The target is a DUF3617 family protein from Oryzomicrobium.

Target sequence: MPRPTFHRLALPALALLLPFASAQAADPVVQPGLWEFRMEISAPGGMTAIPAQTLKRCLTAKDIAENRHIAPNDPKNPCTVSNVKNSGGKFSYDLACKTGGQSMTGSATGTVAAESFDLQSKMRFSPSIEGLGEVQQRMTGKRIGTC

Starting minibinder sequence: MSLLEKLKELYKKGDLNKIQQELFSFSFEEFFKFINSDDFKELFKDIKDGDDDKDRIIQLKALIAQAMGIHFIFPGFKVASQ

Predicted complex (target, then binder):
């Protein structure tokens, strides 16, 4: 009588696909730390090359909560940030600044992340700077360390 | 040398980096006092009368716009020598 031989097939255990509870990314905010900012400006009517300005500044959690990475909260320089939108990886706001007889207003759009931002804006000056009333600005930031 | 005379000299040399540095050497209050001054208007009058390159005039205006934006956005900062 032939005996049946069991071949033990090692079935790979079917790994249970646990649902990845991917937390939907909250709309990102910049983190405190040492930041490097870079500002580029172009004037209408031409490709005008001027040196970008680079500066470093420590941003605290209080600074960020007060939007000091995009506008000051300083009684001597009262800028107002309004119409803030931060959704879907896009960030936008309006800016209005005034001191004495000079004002600057504009709108900015771009991206914000925990350790970087890239904002482009149109800024309008009143009075104009000898006939230059509007510029395009690009401000980028990168968190480069701790304070 | 007055700031007006210094800026005129730097403009004549085409030294954009030094002009930028001078514009950021101000406090917030000093910068906006300068921008609203007769010296500021005289700067542009004298440059236009000197038969200067139109691109260099636009560069000076852009440098001033850059400085104004930074003074508004980052009051009290000073540009550190790199």

All structures and binding outcomes here are computed predictions, not experimental measurements.

When F72->L/I73->V is introduced into the starting binder, the predicted complex is weaker. In helix 5, F72 lies against target C79, C97 to T99 and Q102 to M104, whereas leucine reaches only C97 and M104. Position 73 trades target L95 and M104 for M139, and the binder shifts. The smaller side chains may underfill this patch, and neither is kept.

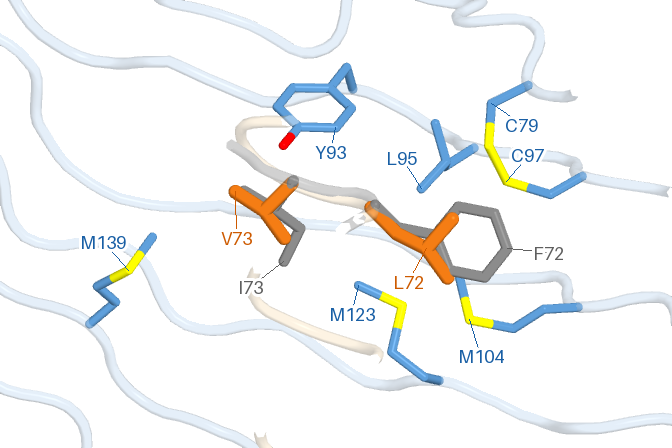
F72->L/I73->V near target C97, M104 and M139, with the old binder superposed on the new pose (old side chains gray, new ones orange, target residues blue). Only one of the repeated predictions is pictured each time, with dashes for its possible hydrogen bonds; the text goes by what most predictions agree on, which may be fewer bonds.

The Q20->M/A65->F variant is expected to bind far more weakly than the parent sequence. Q20 in helix 2 hydrogen-bonds to the backbone of target P51, and A65 in helix 5 sits against target F125. The mutant cannot be placed reliably, so crowding by the larger ring is only a conjecture. The parent sequence stands.

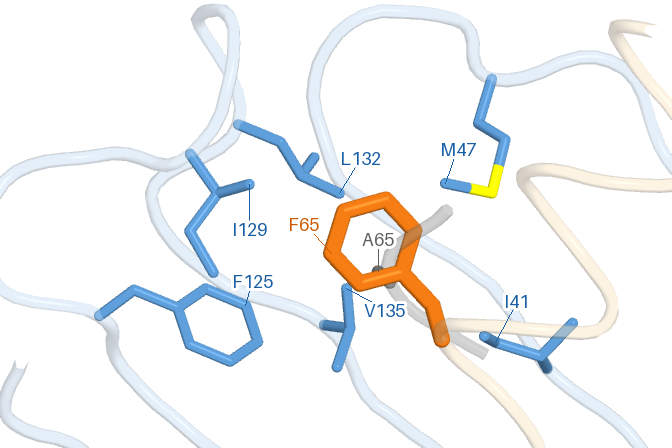
A65->F with target I41, F125, I129 and L132.

F40->S/F72->Q is predicted to make a far worse binder and is discarded. F40 in helix 4 only grazes target I129 and E130, and serine has no lasting contact. Q72 leaves the phenylalanine's broad patch for target L95 alone as the binder moves. Losing that packing is a plausible cause, although F40 may also support the binder's own fold.

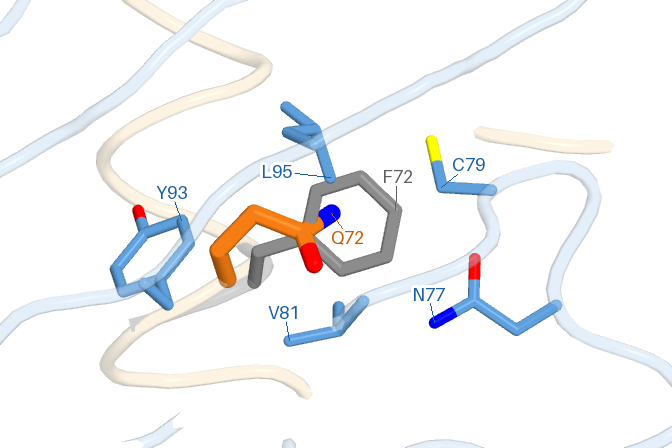
F72->Q near target C79, Y93 and L95, with the old binder superposed on the new pose.

Versus the parent sequence, the L63->F/G69->I variant is predicted to be the stronger binder. Both changes lie in helix 5. G69 scarcely reaches target M104, while isoleucine nestles among M39, M104, M123 and F125. F63 keeps target I50 and adds P51. Filling the methionine-rich hollow with a branched nonpolar side chain is a likely benefit, though neither change is tested alone. This mutant becomes the parent sequence.

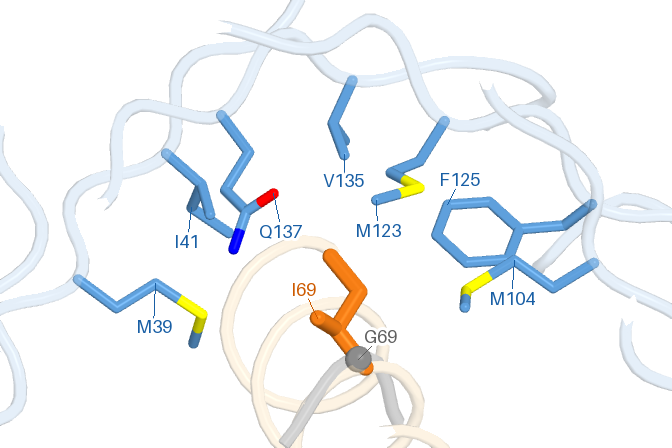
G69->I among target M39, M104, M123 and F125.

When I73->V/G76->F is introduced, the modelled complex is much weaker. V73 retains target L95 but exchanges M104 for M123 and a backbone hydrogen bond to Y93. Loop position 76, previously without a stable partner, reaches target V30, L59, N67 and F117. The binder shifts, however, and its F28 and F32 lose target T99, suggesting that the new contacts come at the expense of established ones. Both changes are dropped.

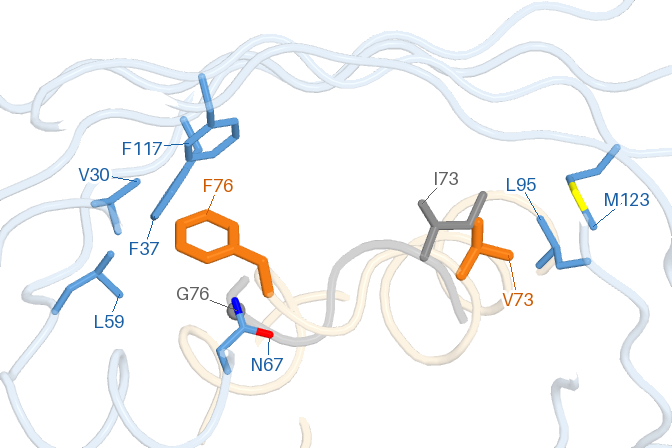
I73->V/G76->F near target V30, L59, L95 and F117, with the old binder superposed on the new pose.

The I58->Q/A62->L variant is predicted to show stronger binding than the parent sequence. In helix 5, A62 touches only target I50, whereas leucine spans I41 to A43 and T48 to I50. Position 58 goes from brushing target M47 to resting on T48. Binder K48 regains a salt bridge to target E130, while binder Q20 loses its hydrogen bond. Leucine plausibly fills space between the target's strand and loop, though Q58 may contribute. Both changes enter the parent sequence.

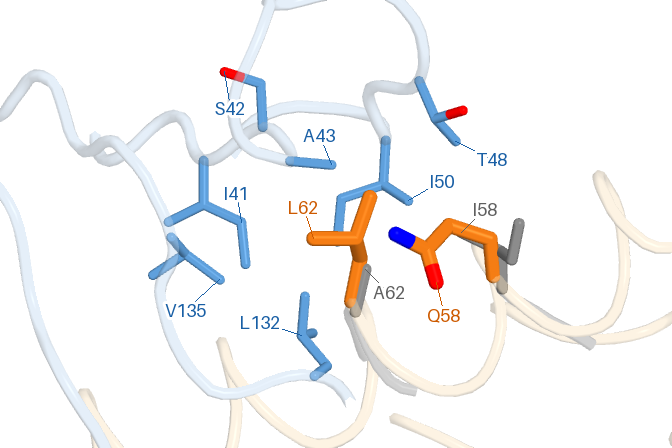
I58->Q/A62->L with target I41, A43, T48 and I50.

F28->K/G76->F is expected to give a worse binder and is not retained. F28 in helix 3 covers target P78 and T99, but lysine merely skims N77. F76 finds target L59, and in the shifted pose binder Q66 loses its hydrogen bond to the backbone of target M39. Either the missing ring at 28 or the added bulk at 76 could be responsible.

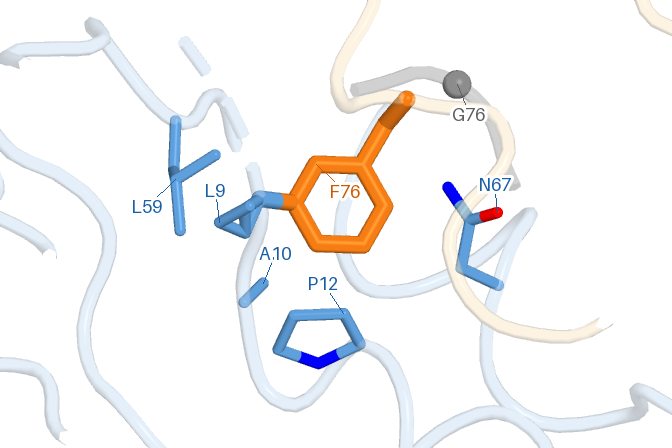
G76->F near target L59 and N67, with the old binder superposed on the new pose.

Versus the current parent sequence, which now carries Q58 and L62, the I73->V/G76->F variant is modelled as the weaker binder. V73 swaps target M104 for P72, and F76 lies against target R57, L59, D63 and R68. Binder Q66 again loses its hydrogen bond, and the mutant is set aside. Every F76 mutant fares worse, hinting that the loop needs glycine's flexibility, but each carries a second change.

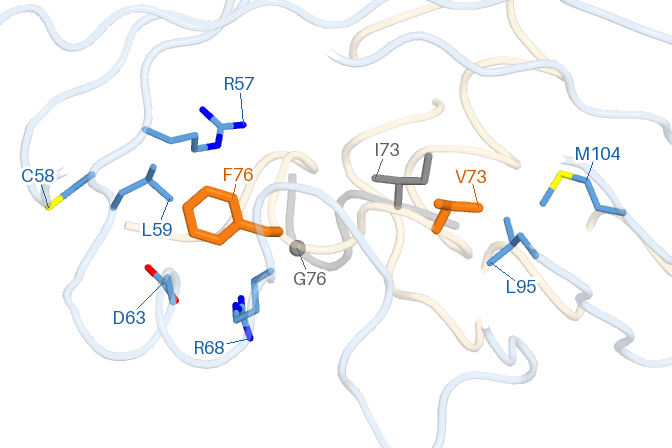
I73->V/G76->F with target R57, L59, R68 and L95.

When F44->G/K48->N is introduced, the complex is predicted to be far weaker. These helix 4 residues both hold target E130, F44 by packing and K48 by a salt bridge, and neither replacement maintains a contact. Losing the charge pair probably matters, and glycine may also loosen the helix. The parent sequence is unchanged.

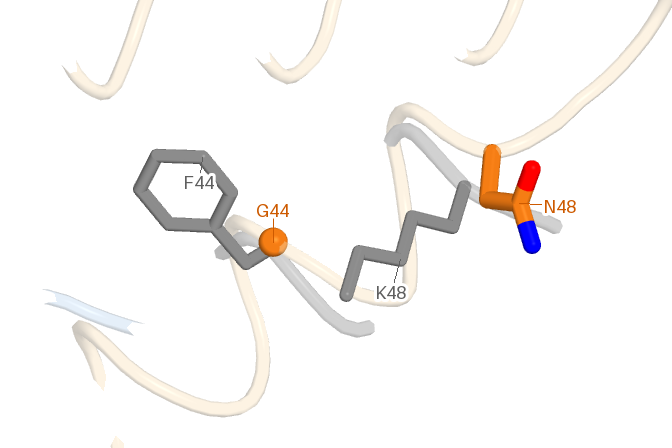
F44->G/K48->N, with the old binder superposed on the new pose and no target residue near enough to draw.

The K41->R/F44->Y variant is expected to bind more weakly than the parent sequence and is not adopted. In helix 4, R41 grazes target E130 as lysine does, and Y44 preserves the packing against it, so these contacts do not explain the result. The neighboring salt bridge from binder K48 to E130 disappears, which may be an indirect cost.

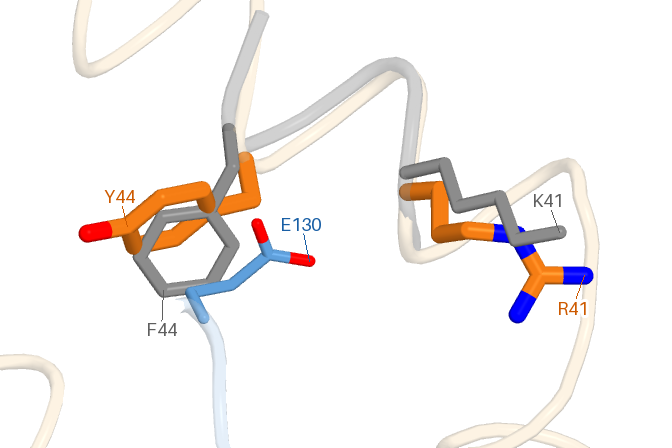
K41->R/F44->Y beside target E130.

F24->T/N36->L is predicted to be a neutral pair of changes. Threonine in helix 2 gives up the contact of F24 with target Q53. In helix 3, N36 lightly touches target G101 and Q102, while leucine settles against G101 and P127. The gain may offset the loss, or both positions may matter little. The parent sequence is retained.

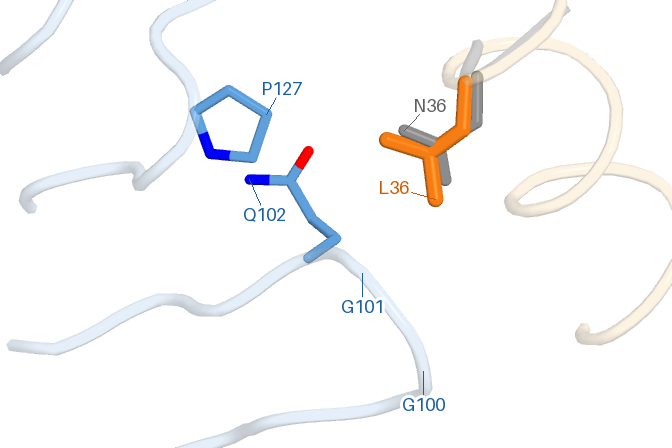
N36->L with target G101, Q102 and P127.

Versus the parent sequence, the D55->F/F72->D variant is computed to be much the weaker binder. F55 in helix 5 firms up a marginal contact with target T48. D72 hydrogen-bonds to target N77 and T99 and still meets C97 and M104, but loses C79, K98 and Q102. The new bonds may not repay the cost of replacing a ring with a charge in a partly nonpolar site. Neither change is kept.

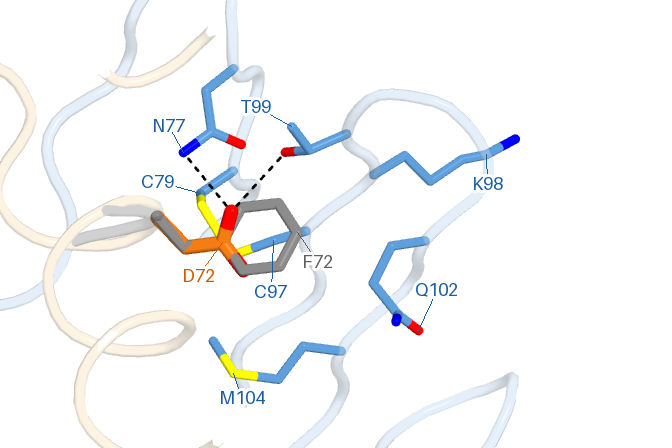
F72->D among target N77, C97, T99 and M104.

When I64->K/F74->T is introduced, the computed complex is far weaker. Lysine in helix 5 still rests on target I129, although it brings a charge near that nonpolar residue. In the loop, F74 contacts target F37, L55 and M139, and threonine holds none of them. The mutant plausibly loses a hydrophobic anchor and is discarded.

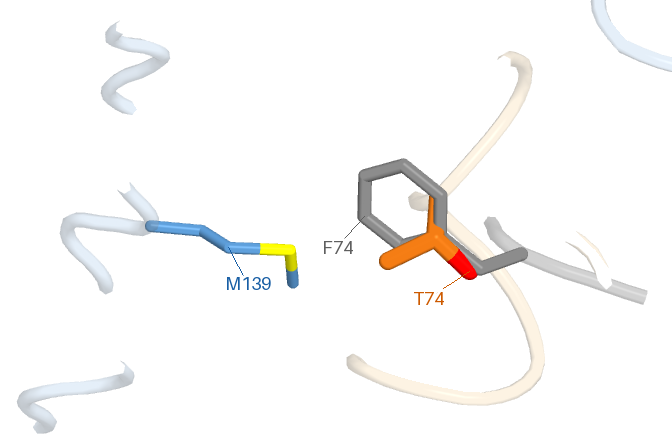
F74->T near target M139, with the old binder superposed on the new pose.

The L62->Y/F72->M variant is predicted to show weaker binding than the parent sequence. Y62 keeps target I41 and I50 but otherwise turns to P44, M47, L132 and V135, and binder Q59 and Q66 lose I50. M72 retains only target C97, Q102 and M104. Tyrosine may be too bulky for its site, or methionine too slender to replace a ring. The parent sequence stands.

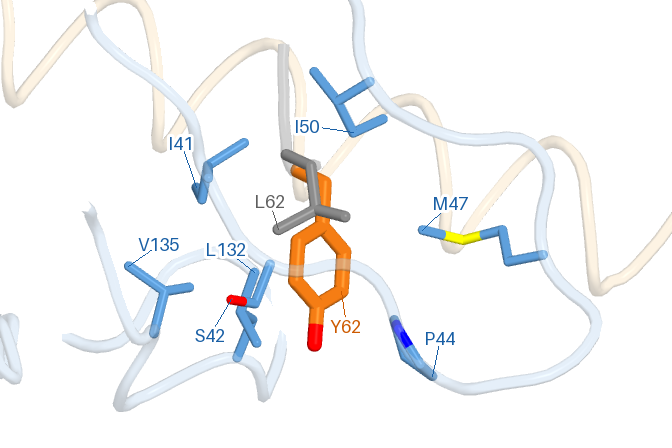
L62->Y with target I41, M47, I50 and L132.

F28->H/Q66->L is expected to yield a worse binder and is dropped. H28 loses target P78 and hardly reaches T99. In helix 5, L66 keeps target I41 and I50 but loses Q53 and M39, including the backbone hydrogen bond, which its side chain cannot form. This suggests that a polar amide is useful here despite the nonpolar surroundings, though H28 may share the cost.

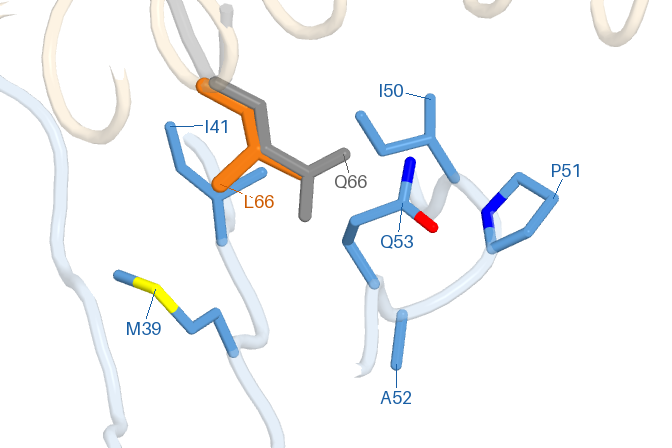
Q66->L with target M39, I41, I50 and Q53.

Versus the parent sequence, the N36->E/F63->A variant is predicted to be an equally good binder. E36 turns a glancing contact into a hydrogen bond to the backbone of target G101. A63 largely releases target I50 and P51, while binder L16 picks up I50. F63 thus appears replaceable, which points tentatively to I69 as the source of their earlier joint gain. The changes are not carried forward.

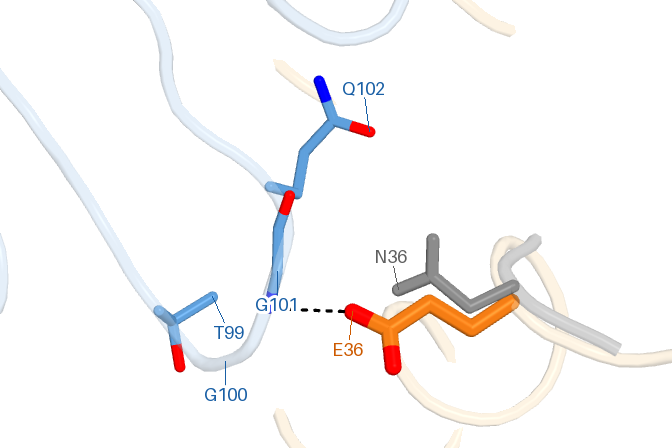
N36->E beside target T99, G100, G101 and Q102.

When K61->T/F74->L is introduced, the complex is expected to be much weaker. T61 in helix 5 keeps target E130 and L132 and adds I129, but lacks the lysine's hydrogen bond to the E130 backbone. L74 leaves target F37, L55 and M139 and only brushes N67 as the binder shifts. Hydrophobicity alone may be insufficient at 74, although the two effects cannot be separated. The mutant is not kept.

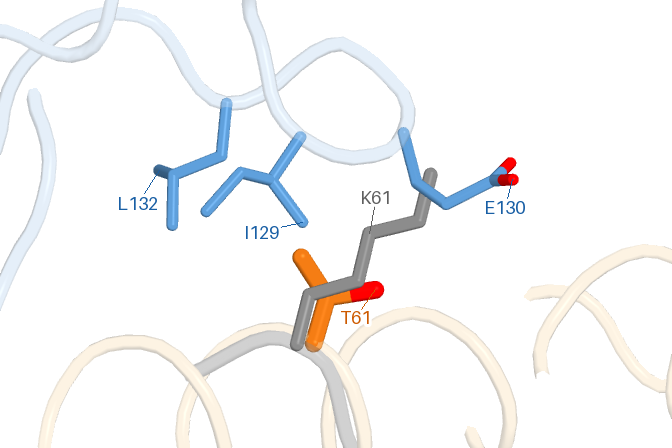
K61->T near target I129, E130 and L132, with the old binder superposed on the new pose.

The best design carries I58->Q/A62->L/L63->F/G69->I. It has a confidently modelled interface and is predicted to bind far better than the starting sequence.

Final sequence: MSLLEKLKELYKKGDLNKIQQELFSFSFEEFFKFINSDDFKELFKDIKDGDDDKDRIQQLKLFIAQAMIIHFIFPGFKVASQ

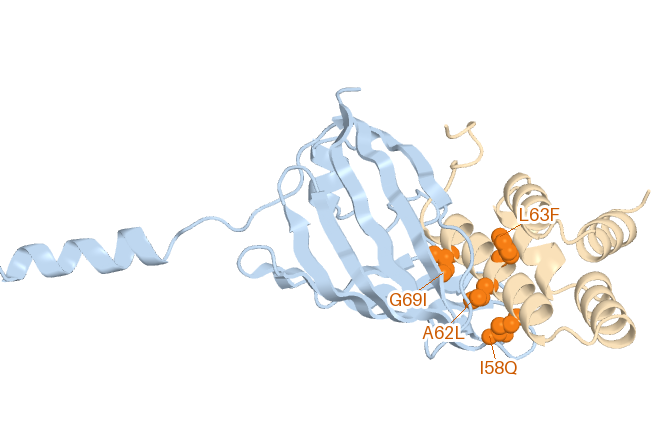
The final complex, with the target pale blue, the binder pale orange and side chains that differ from the start as orange spheres.

The predictions favor a binder whose helix 5 fills the target's nonpolar strand surface, with leucine at 62 against target I41 and I50 and isoleucine at 69 among the methionines. They also favor retaining binder F72 by target C97 and M104, I73 by target L95, F74 by target F37 and M139, and F28 by target T99. The preferred polar contacts join binder Q66 to the target M39 backbone, and binder K48 and K61, alongside F44, to target E130. Binder positions 24, 36 and 63 appear more tolerant. Because all changes come in pairs, these assignments remain inferences. The predictions disfavor smaller or polar replacements for F72 and F74, loss of the lysines near target E130, and aromatic bulk at binder positions 62, 65 or 76, even where it creates new contacts.